# Designing a minibinder for a Klebsiella OmpR/PhoB-type protein

The target is an OmpR/PhoB-type domain-containing protein from Klebsiella.

Target sequence: MLEEESVCHSEPTLYTIEGNIHFCPNENTLRNVIDGRTVTLLSTASECFKILIENQGRVISRDEMKELVWGKRGVIVSSNTFYQNMLNLRRGLKKVGAGKRLISTHYGKGVTIDNGLDITPIVTSVSNCSNL

Starting binder sequence: SLSYKERAEILLEKAIRTKSSKDGDMIVYYASKAGASKSTIESYKDLLKKLTSDDLQGEIDFVEFIKEEVDDEREIKVINLFLEATREELKKRQ

Backbone model:
């Protein structure tokens, strides 16, 4: 019984944001489950979002984000690339109804997700977010 | 405690000295809260002349990013002055 062959992944496959918005990191998608609006993010913008979620409440600097997303691939990027990804993310969130407040700018320090937001990770043995 | 104007001026002096856009977000933020003076905008233009075209584009994208958080019309007007100055400088290099 305890030795079943199935392997369970501990990584979240989905995040629920304020109940109504689903973020699927594996598919780079945002979906409003109330009205069905859906956006596909740049894959690197999706990675930025996952990092912000996993560090909710902590301010992530431009340099730290650039290293975590692009530096790990051996790619050096300008601040322009970082801000274009942040714009893609913020505009995607706005399009599905999350609005501009989800990602907060701490001027001179970086970006964060406010601690007051209800973000709940969902961990499943299946990576298909549409099976909710 | 320093006023928003004083904070913008301090950061702007540092940015000009180091030829860096790193504090551009704080400069625009404090200037928008203070109601930017003519001297602050002119000093910002001096900074822009020292930045690369990539830094100028990054500054535009950043200022657009923060403008979406702002609801106050007077602050937006100040932010747009900074955007106009940055776009104008980038245009000169084309």
């Amino acid at each position: 019984m305890l030795e079943e062959e199935s392997v369970c992944h501990s990584e979240p496959t989905l995040y629920t944001i304020e109940g109504n918005i689903h973020f699927c990191p594996n598919e780079n998608t945002l979906r409003n489950v109330i009205d069905g609006r859906t956006v596909t993010l740049l894959s690197t913008a999706s990675e930025c979002f996952k990092i912000l979620i996993e560090n909710q409440g902590r301010v992530i600097s431009r340099d730290e984000m650039k290293e975590l997303v692009w530096g790990k691939r051996g790619v050096i990027v300008s601040s322009n690339t970082f801000y274009q990804n942040m714009l893609n993310l913020r505009r995607g969130l706005k399009k599905v109804g999350a609005g501009k407040r989800l990602i907060s700018t701490h001027y001179g320090k970086g970006v964060t997700i406010d601690n007051g937001l209800d973000i709940t990770p969902i961990v499943t043995s299946v990576s298909n977010c549409s099976n909710l | 405690s320093l006023s928003y104007k004083e904070r913008a001026e301090i950061l702007l002096e540092k940015a000009i000295r180091t030829k860096s856009s790193k504090d551009g977000d704080m400069i625009v933020y404090y200037a928008s809260k203070a109601g930017a003076s003519k001297s602050t905008i002119e000093s910002y233009k001096d900074l822009l002349k020292k930045l690369t075209s990539d830094d100028l584009q990054g500054e535009i994208d950043f200022v657009e990013f923060i403008k979406e958080e702002v609801d106050d019309e007077r602050e937006i007007k100040v932010i747009n002055l900074f955007l106009e100055a940055t776009r104008e400088e980038l245009k000169k290099r084309q």

All structures and binding changes described here are computational predictions, unconfirmed by measurement.

## Trial 1

How would binding shift if the binder took on D25E+E68Y+E69R? It is predicted to weaken, so the starting design remains the parent sequence.

Binder E68 and E69 form salt bridges with target R91 and R90, respectively, while binder D25 hydrogen-bonds to the backbone of target G108. The variant cannot be placed reliably. Removing two acids and adding a positive charge beside arginines plausibly spoils the charge match.

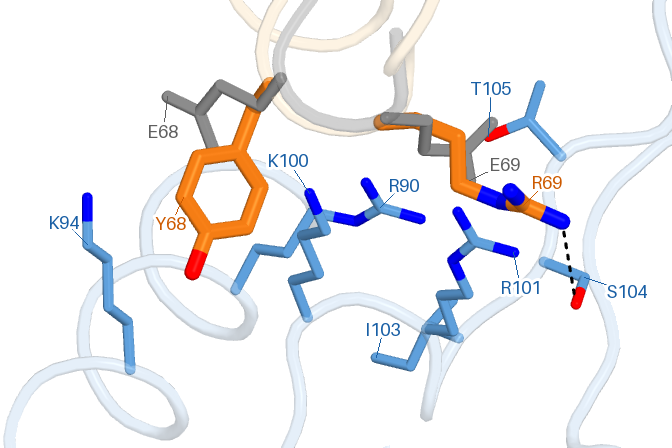
E69R+E68Y near target R90, K94 and T105, with old side chains gray, new ones orange and target residues blue. These views use one predicted model apiece and draw its polar contacts as dashes; the discussion ignores those that don't recur across predictions.

## Trial 2

Does K50L+D61S+F65Y damage binding? It doesn't; predicted binding improves, and all three substitutions carry forward.

On binder helix 4, D61 lies against target Y83 and L87. The small, neutral serine keeps the Y83 contact and adds hydrogen bonds to target N80 and Q84. Binder Y65 stays against target M86 and R90, adding hydrogen bonds to R90 and T105. Binder position 50 makes no lasting contact. No single substitution can be credited.

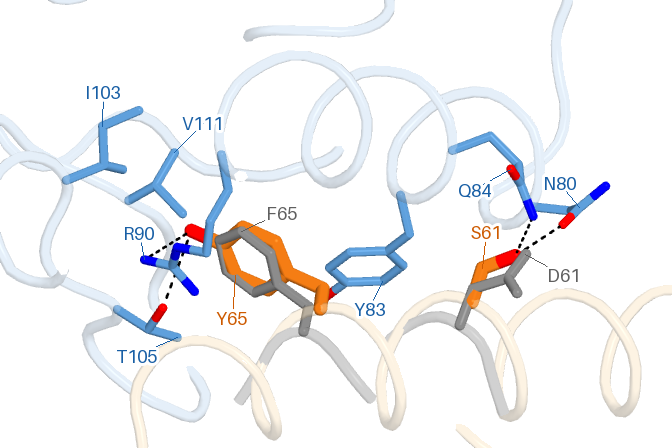
F65Y+D61S beside target N80, Y83, Q84, R90 and T105.

## Trial 3

What impact does D25I+I66F+E69Q have on binding strength? Predicted strength falls sharply, and the parent sequence stays.

Binder D25 and I66 both touch target Y107, and binder E69 pairs with target R90. No dependable arrangement emerges for the variant. Isoleucine cannot supply the aspartate's hydrogen bond, phenylalanine needs more room, and glutamine cannot form a salt bridge; any of these could matter.

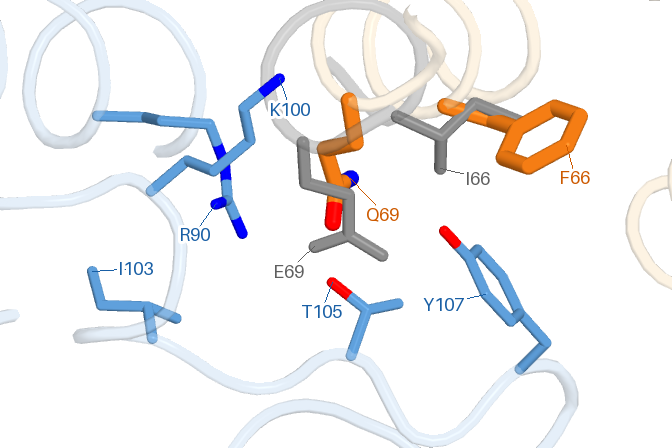
E69Q+I66F with target R90, T105 and Y107.

## Trial 4

Would Y29R+G58N+F62Y+E64D bind less well than the parent sequence? Yes, it is predicted to bind less well and is dropped.

Binder R29 keeps its predecessor's contact with target Y107 and adds a hydrogen bond. Binder N58 bonds to the backbone of target N80, a residue the glycine only grazes. Binder positions 62 and 64 keep their partners. These contacts do not explain the loss.

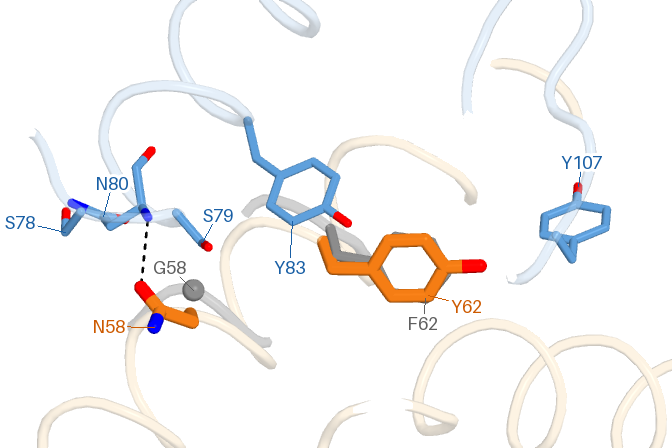
G58N+F62Y near target S79, N80, Y83 and Y107.

## Trial 5

How would binding shift with S39D+Y65F+D71E+T86S? It is expected to strengthen, and this variant becomes the parent sequence.

Binder position 65 gives up its hydroxyl's hydrogen bonds and regains contact with target V111, suggesting that a plain ring suits this partly nonpolar site. In the binder loop, the longer E71 switches its salt bridge from target K100 to R101. Binder positions 39 and 86 have no stable target partner. The individual effects remain unresolved.

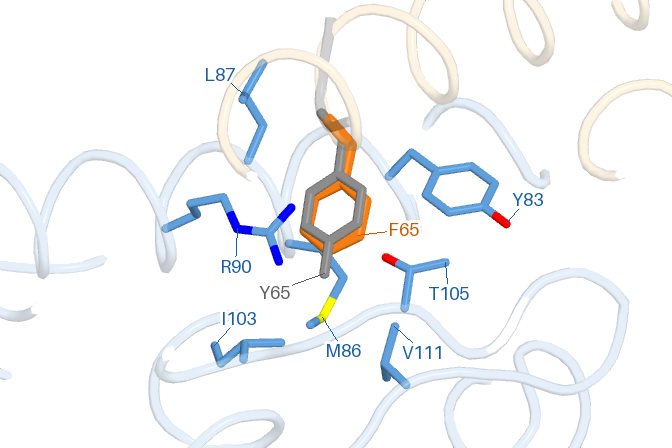
Y65F among target Y83, M86, L87, R90 and V111.

## Trial 6

Does Q57L+F65Y+I66E harm binding? It does; predicted binding suffers, and the parent sequence is retained.

Binder position 57 still touches target N80, and binder Y65 adds a hydrogen bond to target R90. Where binder I66 rests against target T105 and Y107, glutamate hydrogen-bonds to both. However, binder E69 loses its bonds to target T105, and binder E71 its bridge to target R101. The new polar groups may displace better interactions.

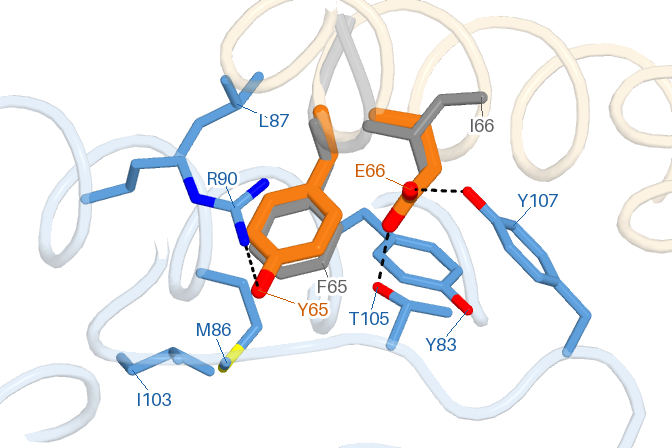
F65Y+I66E beside target M86, R90, T105 and Y107.

## Trial 7

What does D25G+Y29L+F65V do to binding strength? Computed strength drops steeply, so nothing carries forward.

Binder D25 and Y29, on helix 2, lie against target Y107, while binder F65 spans target Y83, M86, R90 and V111. The variant's position on the target is uncertain. Shrinking all three side chains probably leaves both patches poorly covered.

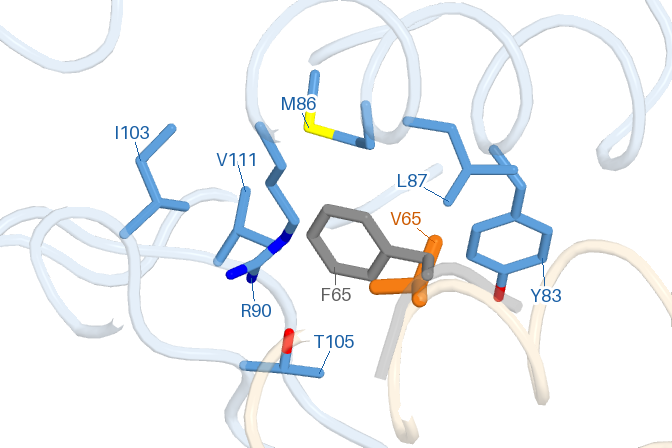
F65V among target Y83, M86, R90 and V111.

## Trial 8

Would Q57T+I66F+E69Y+E71R bind less well than the parent sequence? Yes, far less well by prediction, and it is discarded.

Binder E69 and E71 pair with target R90 and R101, while binder Q57 meets target N80 and binder I66 meets target T105 and Y107. No trustworthy complex emerges for the variant. Replacing both acids, one with arginine, likely suits this basic surface poorly.

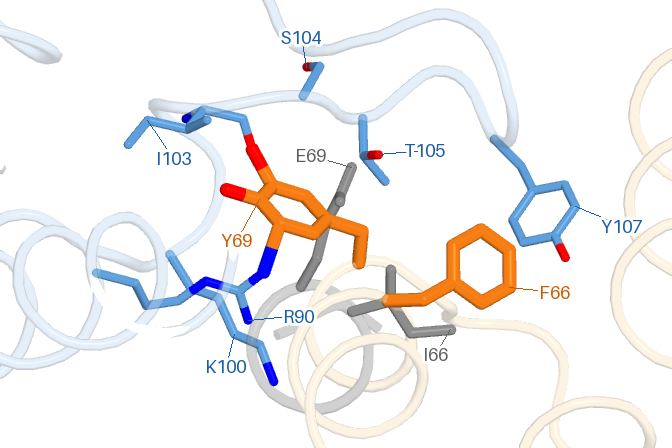
E69Y+I66F near target R90, S104, T105 and Y107.

## Trial 9

How would binding respond to T18E+E75F? It is predicted to strengthen, and both substitutions join the parent sequence.

On binder helix 5, E75 has no lasting target contact, whereas phenylalanine reaches target Y107. Binder K22 also gains a backbone hydrogen bond with target R62, while binder Q57 loosens from target N80. Extra aromatic packing may help, although binder E18 could contribute indirectly despite having no stable target partner.

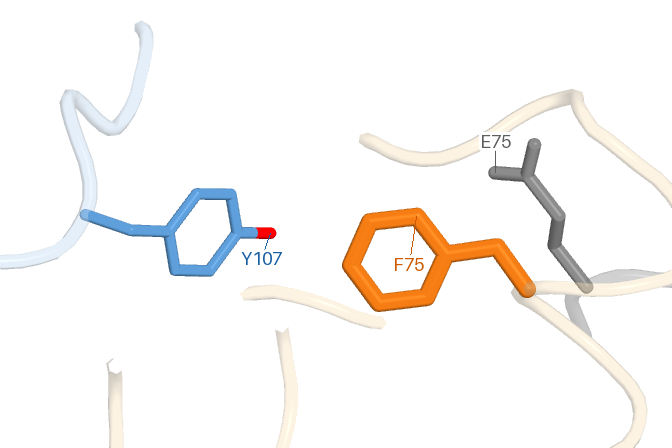
E75F beside target Y107.

## Trial 10

Does K22N+F62I+E84S damage binding? It does; predicted binding suffers badly, and the parent sequence stands.

Binder F62 touches both target Y83 and Y107, but isoleucine meets N80 and Y83 instead. Nearby, binder F65 loses target V111 and binder I66 loses target T105. Binder N22 preserves the backbone bond to target R62, and binder position 84 has no lasting contact. Disturbed packing may outweigh the hydrogen bonds gained elsewhere.

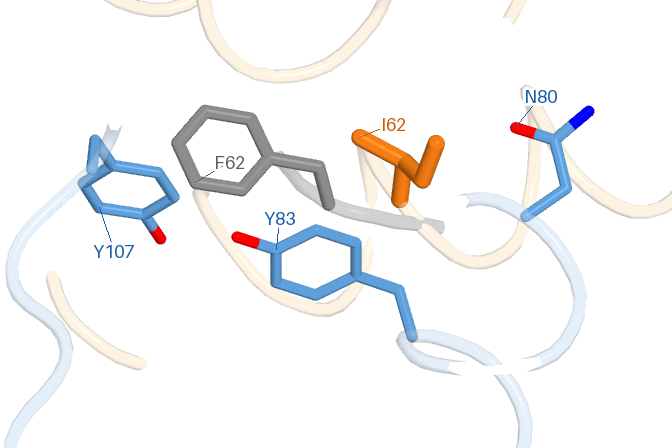
F62I with target N80, Y83 and Y107.

## Trial 11

What is the impact of F65V+E68D+E71F? Predicted binding strength decreases greatly, and the variant is set aside.

Binder F65 sits among target Y83, M86, R90 and V111, while binder E68 and E71 bridge to target R91 and K100. With no reliable placement of the variant, the likely costs are inferred: valine fills less space, aspartate has less reach, and phenylalanine carries no charge.

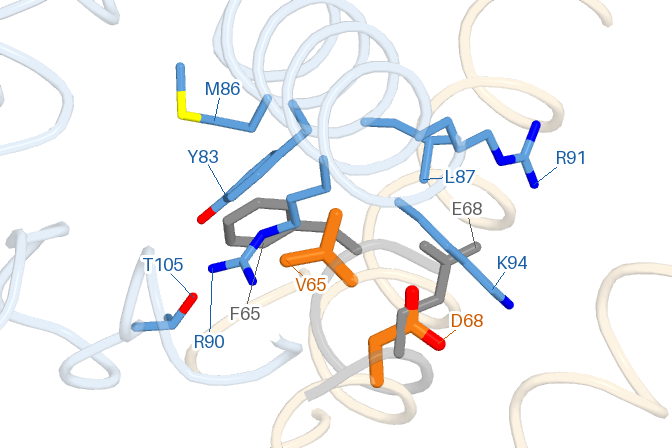
F65V+E68D near target M86, L87, R90, R91 and K94.

## Trial 12

Would D54N+F65Y bind less well than the parent sequence? Yes, it is expected to bind much less well, so neither substitution is kept.

Binder position 54 loses a faint contact with target N80. Binder Y65 gains hydrogen bonds to target R90 and T105 but leaves V111. Elsewhere, some contacts appear, while binder K22 and D25 lose their bonds to target R62 and G108. Accommodating the hydroxyl may shift the interface, though its effect is not isolated.

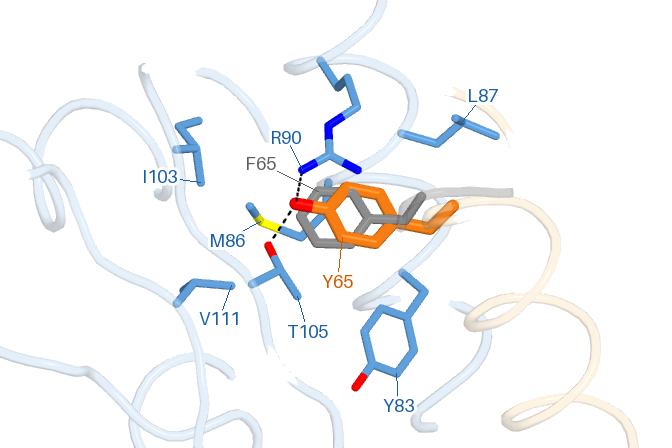
F65Y among target Y83, M86, R90, T105 and V111.

## Trial 13

How would binding change with F62Y+F65M+I66S? It is predicted to weaken severely, leaving the parent sequence unchanged.

Binder F62, F65 and I66 form a nonpolar face that covers target residues including Y83, M86, Y107 and V111. The variant finds no convincing fit. Losing a ring and adding two hydroxyls may make this face a poorer match in shape and polarity.

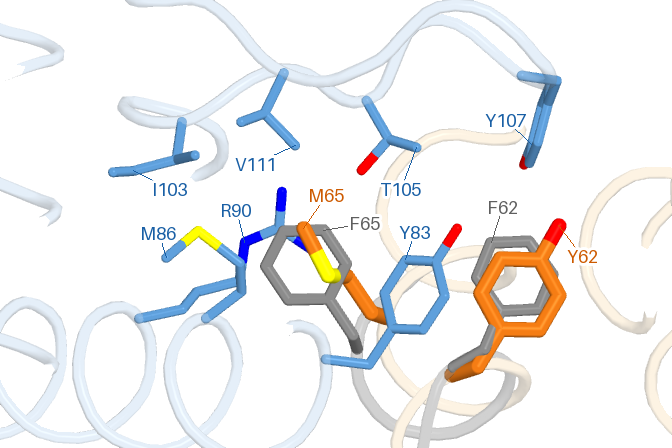
F65M+F62Y beside target Y83, M86, Y107 and V111.

## Trial 14

Does Q57Y+E68Y+F75L impair binding? It does; modelled binding suffers greatly, and the variant is dropped.

Binder Y68 lies along target R90, R91 and K94 but cannot keep the glutamate's salt bridge to R91, which pairs with binder E64 instead. Binder L75 loses the ring's contact with target Y107, and binder position 57 still only brushes target N80. Both lost charge and lost packing may contribute.

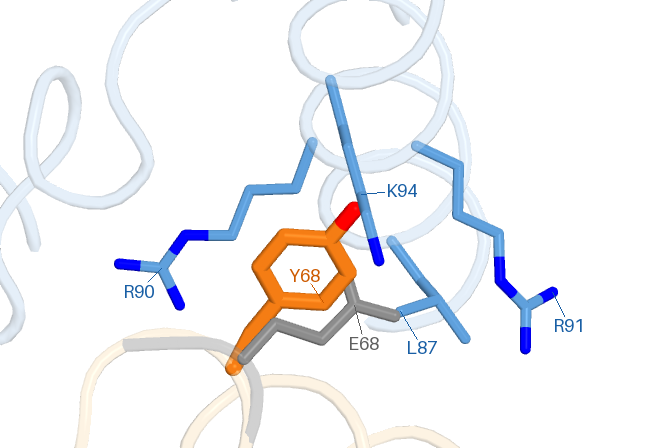
E68Y beside target L87, R90, R91 and K94.

## Trial 15

What effect does F62A+E64L+E68L+E69K have on binding strength? A large decrease is predicted, so the parent sequence stays.

Binder E68 and E69 pair with target R91 and R90, with binder E64 close to the same patch. The variant, which cannot be positioned with confidence, removes all three acids and adds a lysine. Charge repulsion probably compounds the loss of the binder F62 ring against target Y83 and Y107.

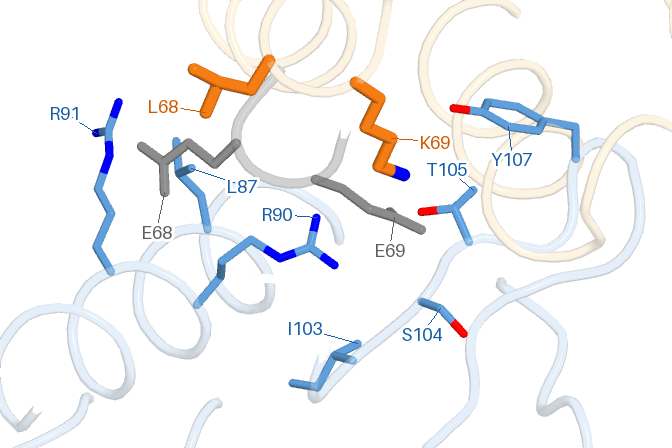
E69K+E68L laid onto the earlier design's pose, near target R90, R91 and T105.

## Trial 16

Would S61A+F65E+I66A bind less well than the parent sequence? Yes, computed binding is far weaker, and nothing is kept.

The variant's contacts are uncertain. Alanine cannot reproduce the side-chain hydrogen bonds from binder S61 to target N80 and Q84, and it offers target T105 and Y107 less surface than binder I66 does. Although target R90 is nearby, glutamate at binder position 65 probably fits poorly against target M86 and V111.

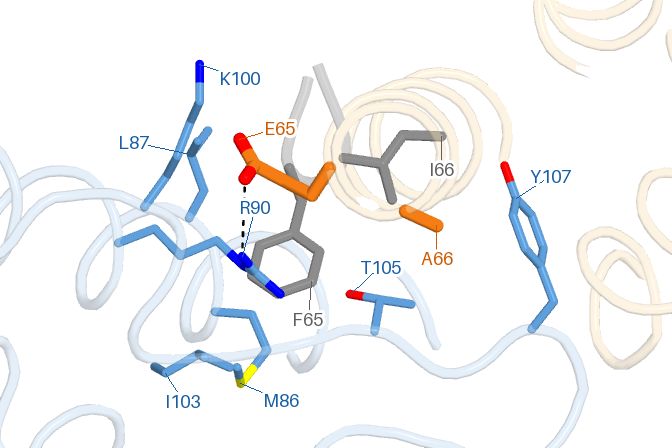
F65E+I66A near target M86, R90, T105 and Y107.

## Trial 17

How would binding shift with K22R+D54A+I66L+F75I? It is expected to weaken greatly, and the parent sequence remains.

Binder R22 keeps the backbone bond to target R62, while binder A54 loses a glancing contact with target N80. Binder L66 retains target Y107 but loses T105, and binder I75 no longer reaches target Y107. The bridge from binder E71 to target K100 also disappears. Side-chain shape may matter even when a substitution stays nonpolar.

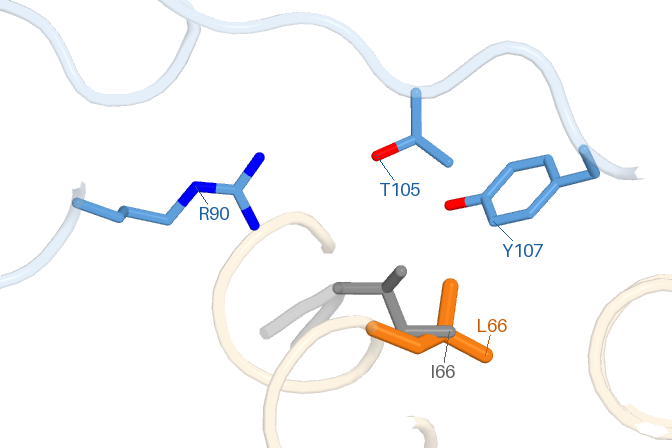
I66L with target R90, T105 and Y107.

## Trial 18

Does K22N+S61N+E71D damage binding? It doesn't; predicted binding improves, and all three substitutions are kept.

Binder N22 preserves the backbone bond to target R62, and binder D71 the salt bridge to target K100. Binder N61 keeps the serine's contacts with target N80 and Y83 but gives up Q84. Binder D54 and Q57 now engage target N80 more closely, which may explain the gain, although no substitution is isolated.

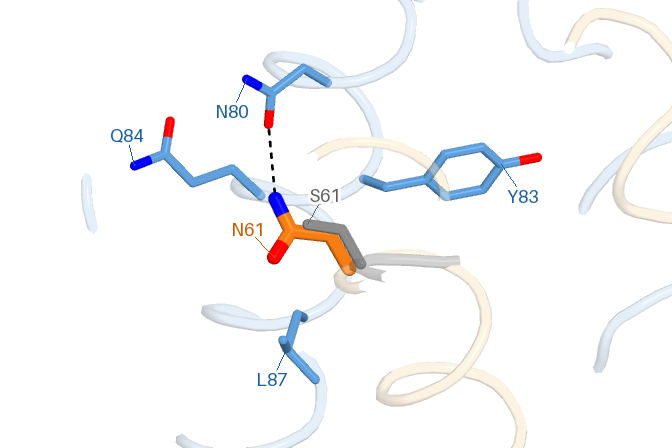
S61N beside target N80, Y83, Q84 and L87.

## What this target wants from a binder

The best design overall comes from trial 18 and is predicted to bind far better than the start. It carries T18E+K22N+S39D+K50L+D61N+E75F+T86S, with binder positions 65 and 71 back at their original residues.

Final binder sequence: SLSYKERAEILLEKAIREKSSNDGDMIVYYASKAGASKDTIESYKDLLKLLTSDDLQGEINFVEFIKEEVDDERFIKVINLFLEASREELKKRQ

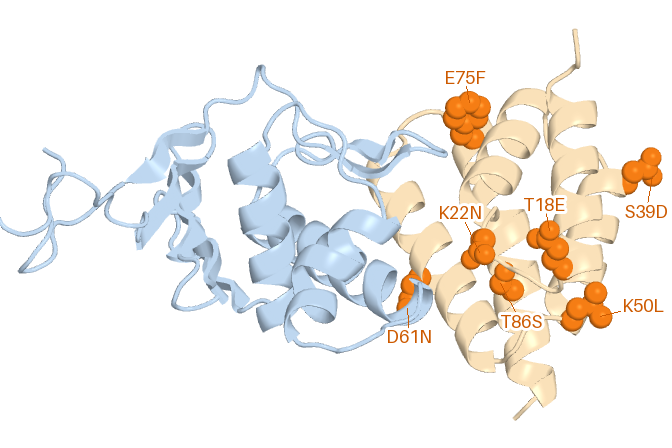
The whole final complex, with the target pale blue, the binder pale orange and side chains that differ from the start as orange spheres.

Every trial combines substitutions, so preferences at single positions are inferences. The predictions favor a nonpolar center on binder helix 4: F62 against target Y83, binder F65 among target M86, L87, R90 and V111, and binder I66 against target T105 and Y107. Tyrosine at binder position 65 appears in one improvement, but the later comparisons all lean toward phenylalanine.

Beside this center, the predictions favor acids at binder positions 64, 68, 69 and 71, facing target R90, R91, K94 and K100. Binder E69 also hydrogen-bonds to target T105, and either aspartate or glutamate serves at binder position 71. Neutral, polar serine or asparagine suits binder position 61, near target N80.

At the edge, the favored design keeps binder M26 and Y29 against target Y107 and binder D25 bonded to the backbone of target G108. Binder F75 arrives with a predicted gain and both replacements accompany large losses, although its contact with target Y107 is not among those in the final complex.

The predictions argue against shrinking or charging the central nonpolar residues, neutralizing or reversing the acids that face the basic patch, and adding hydrogen bonds at the expense of existing packing.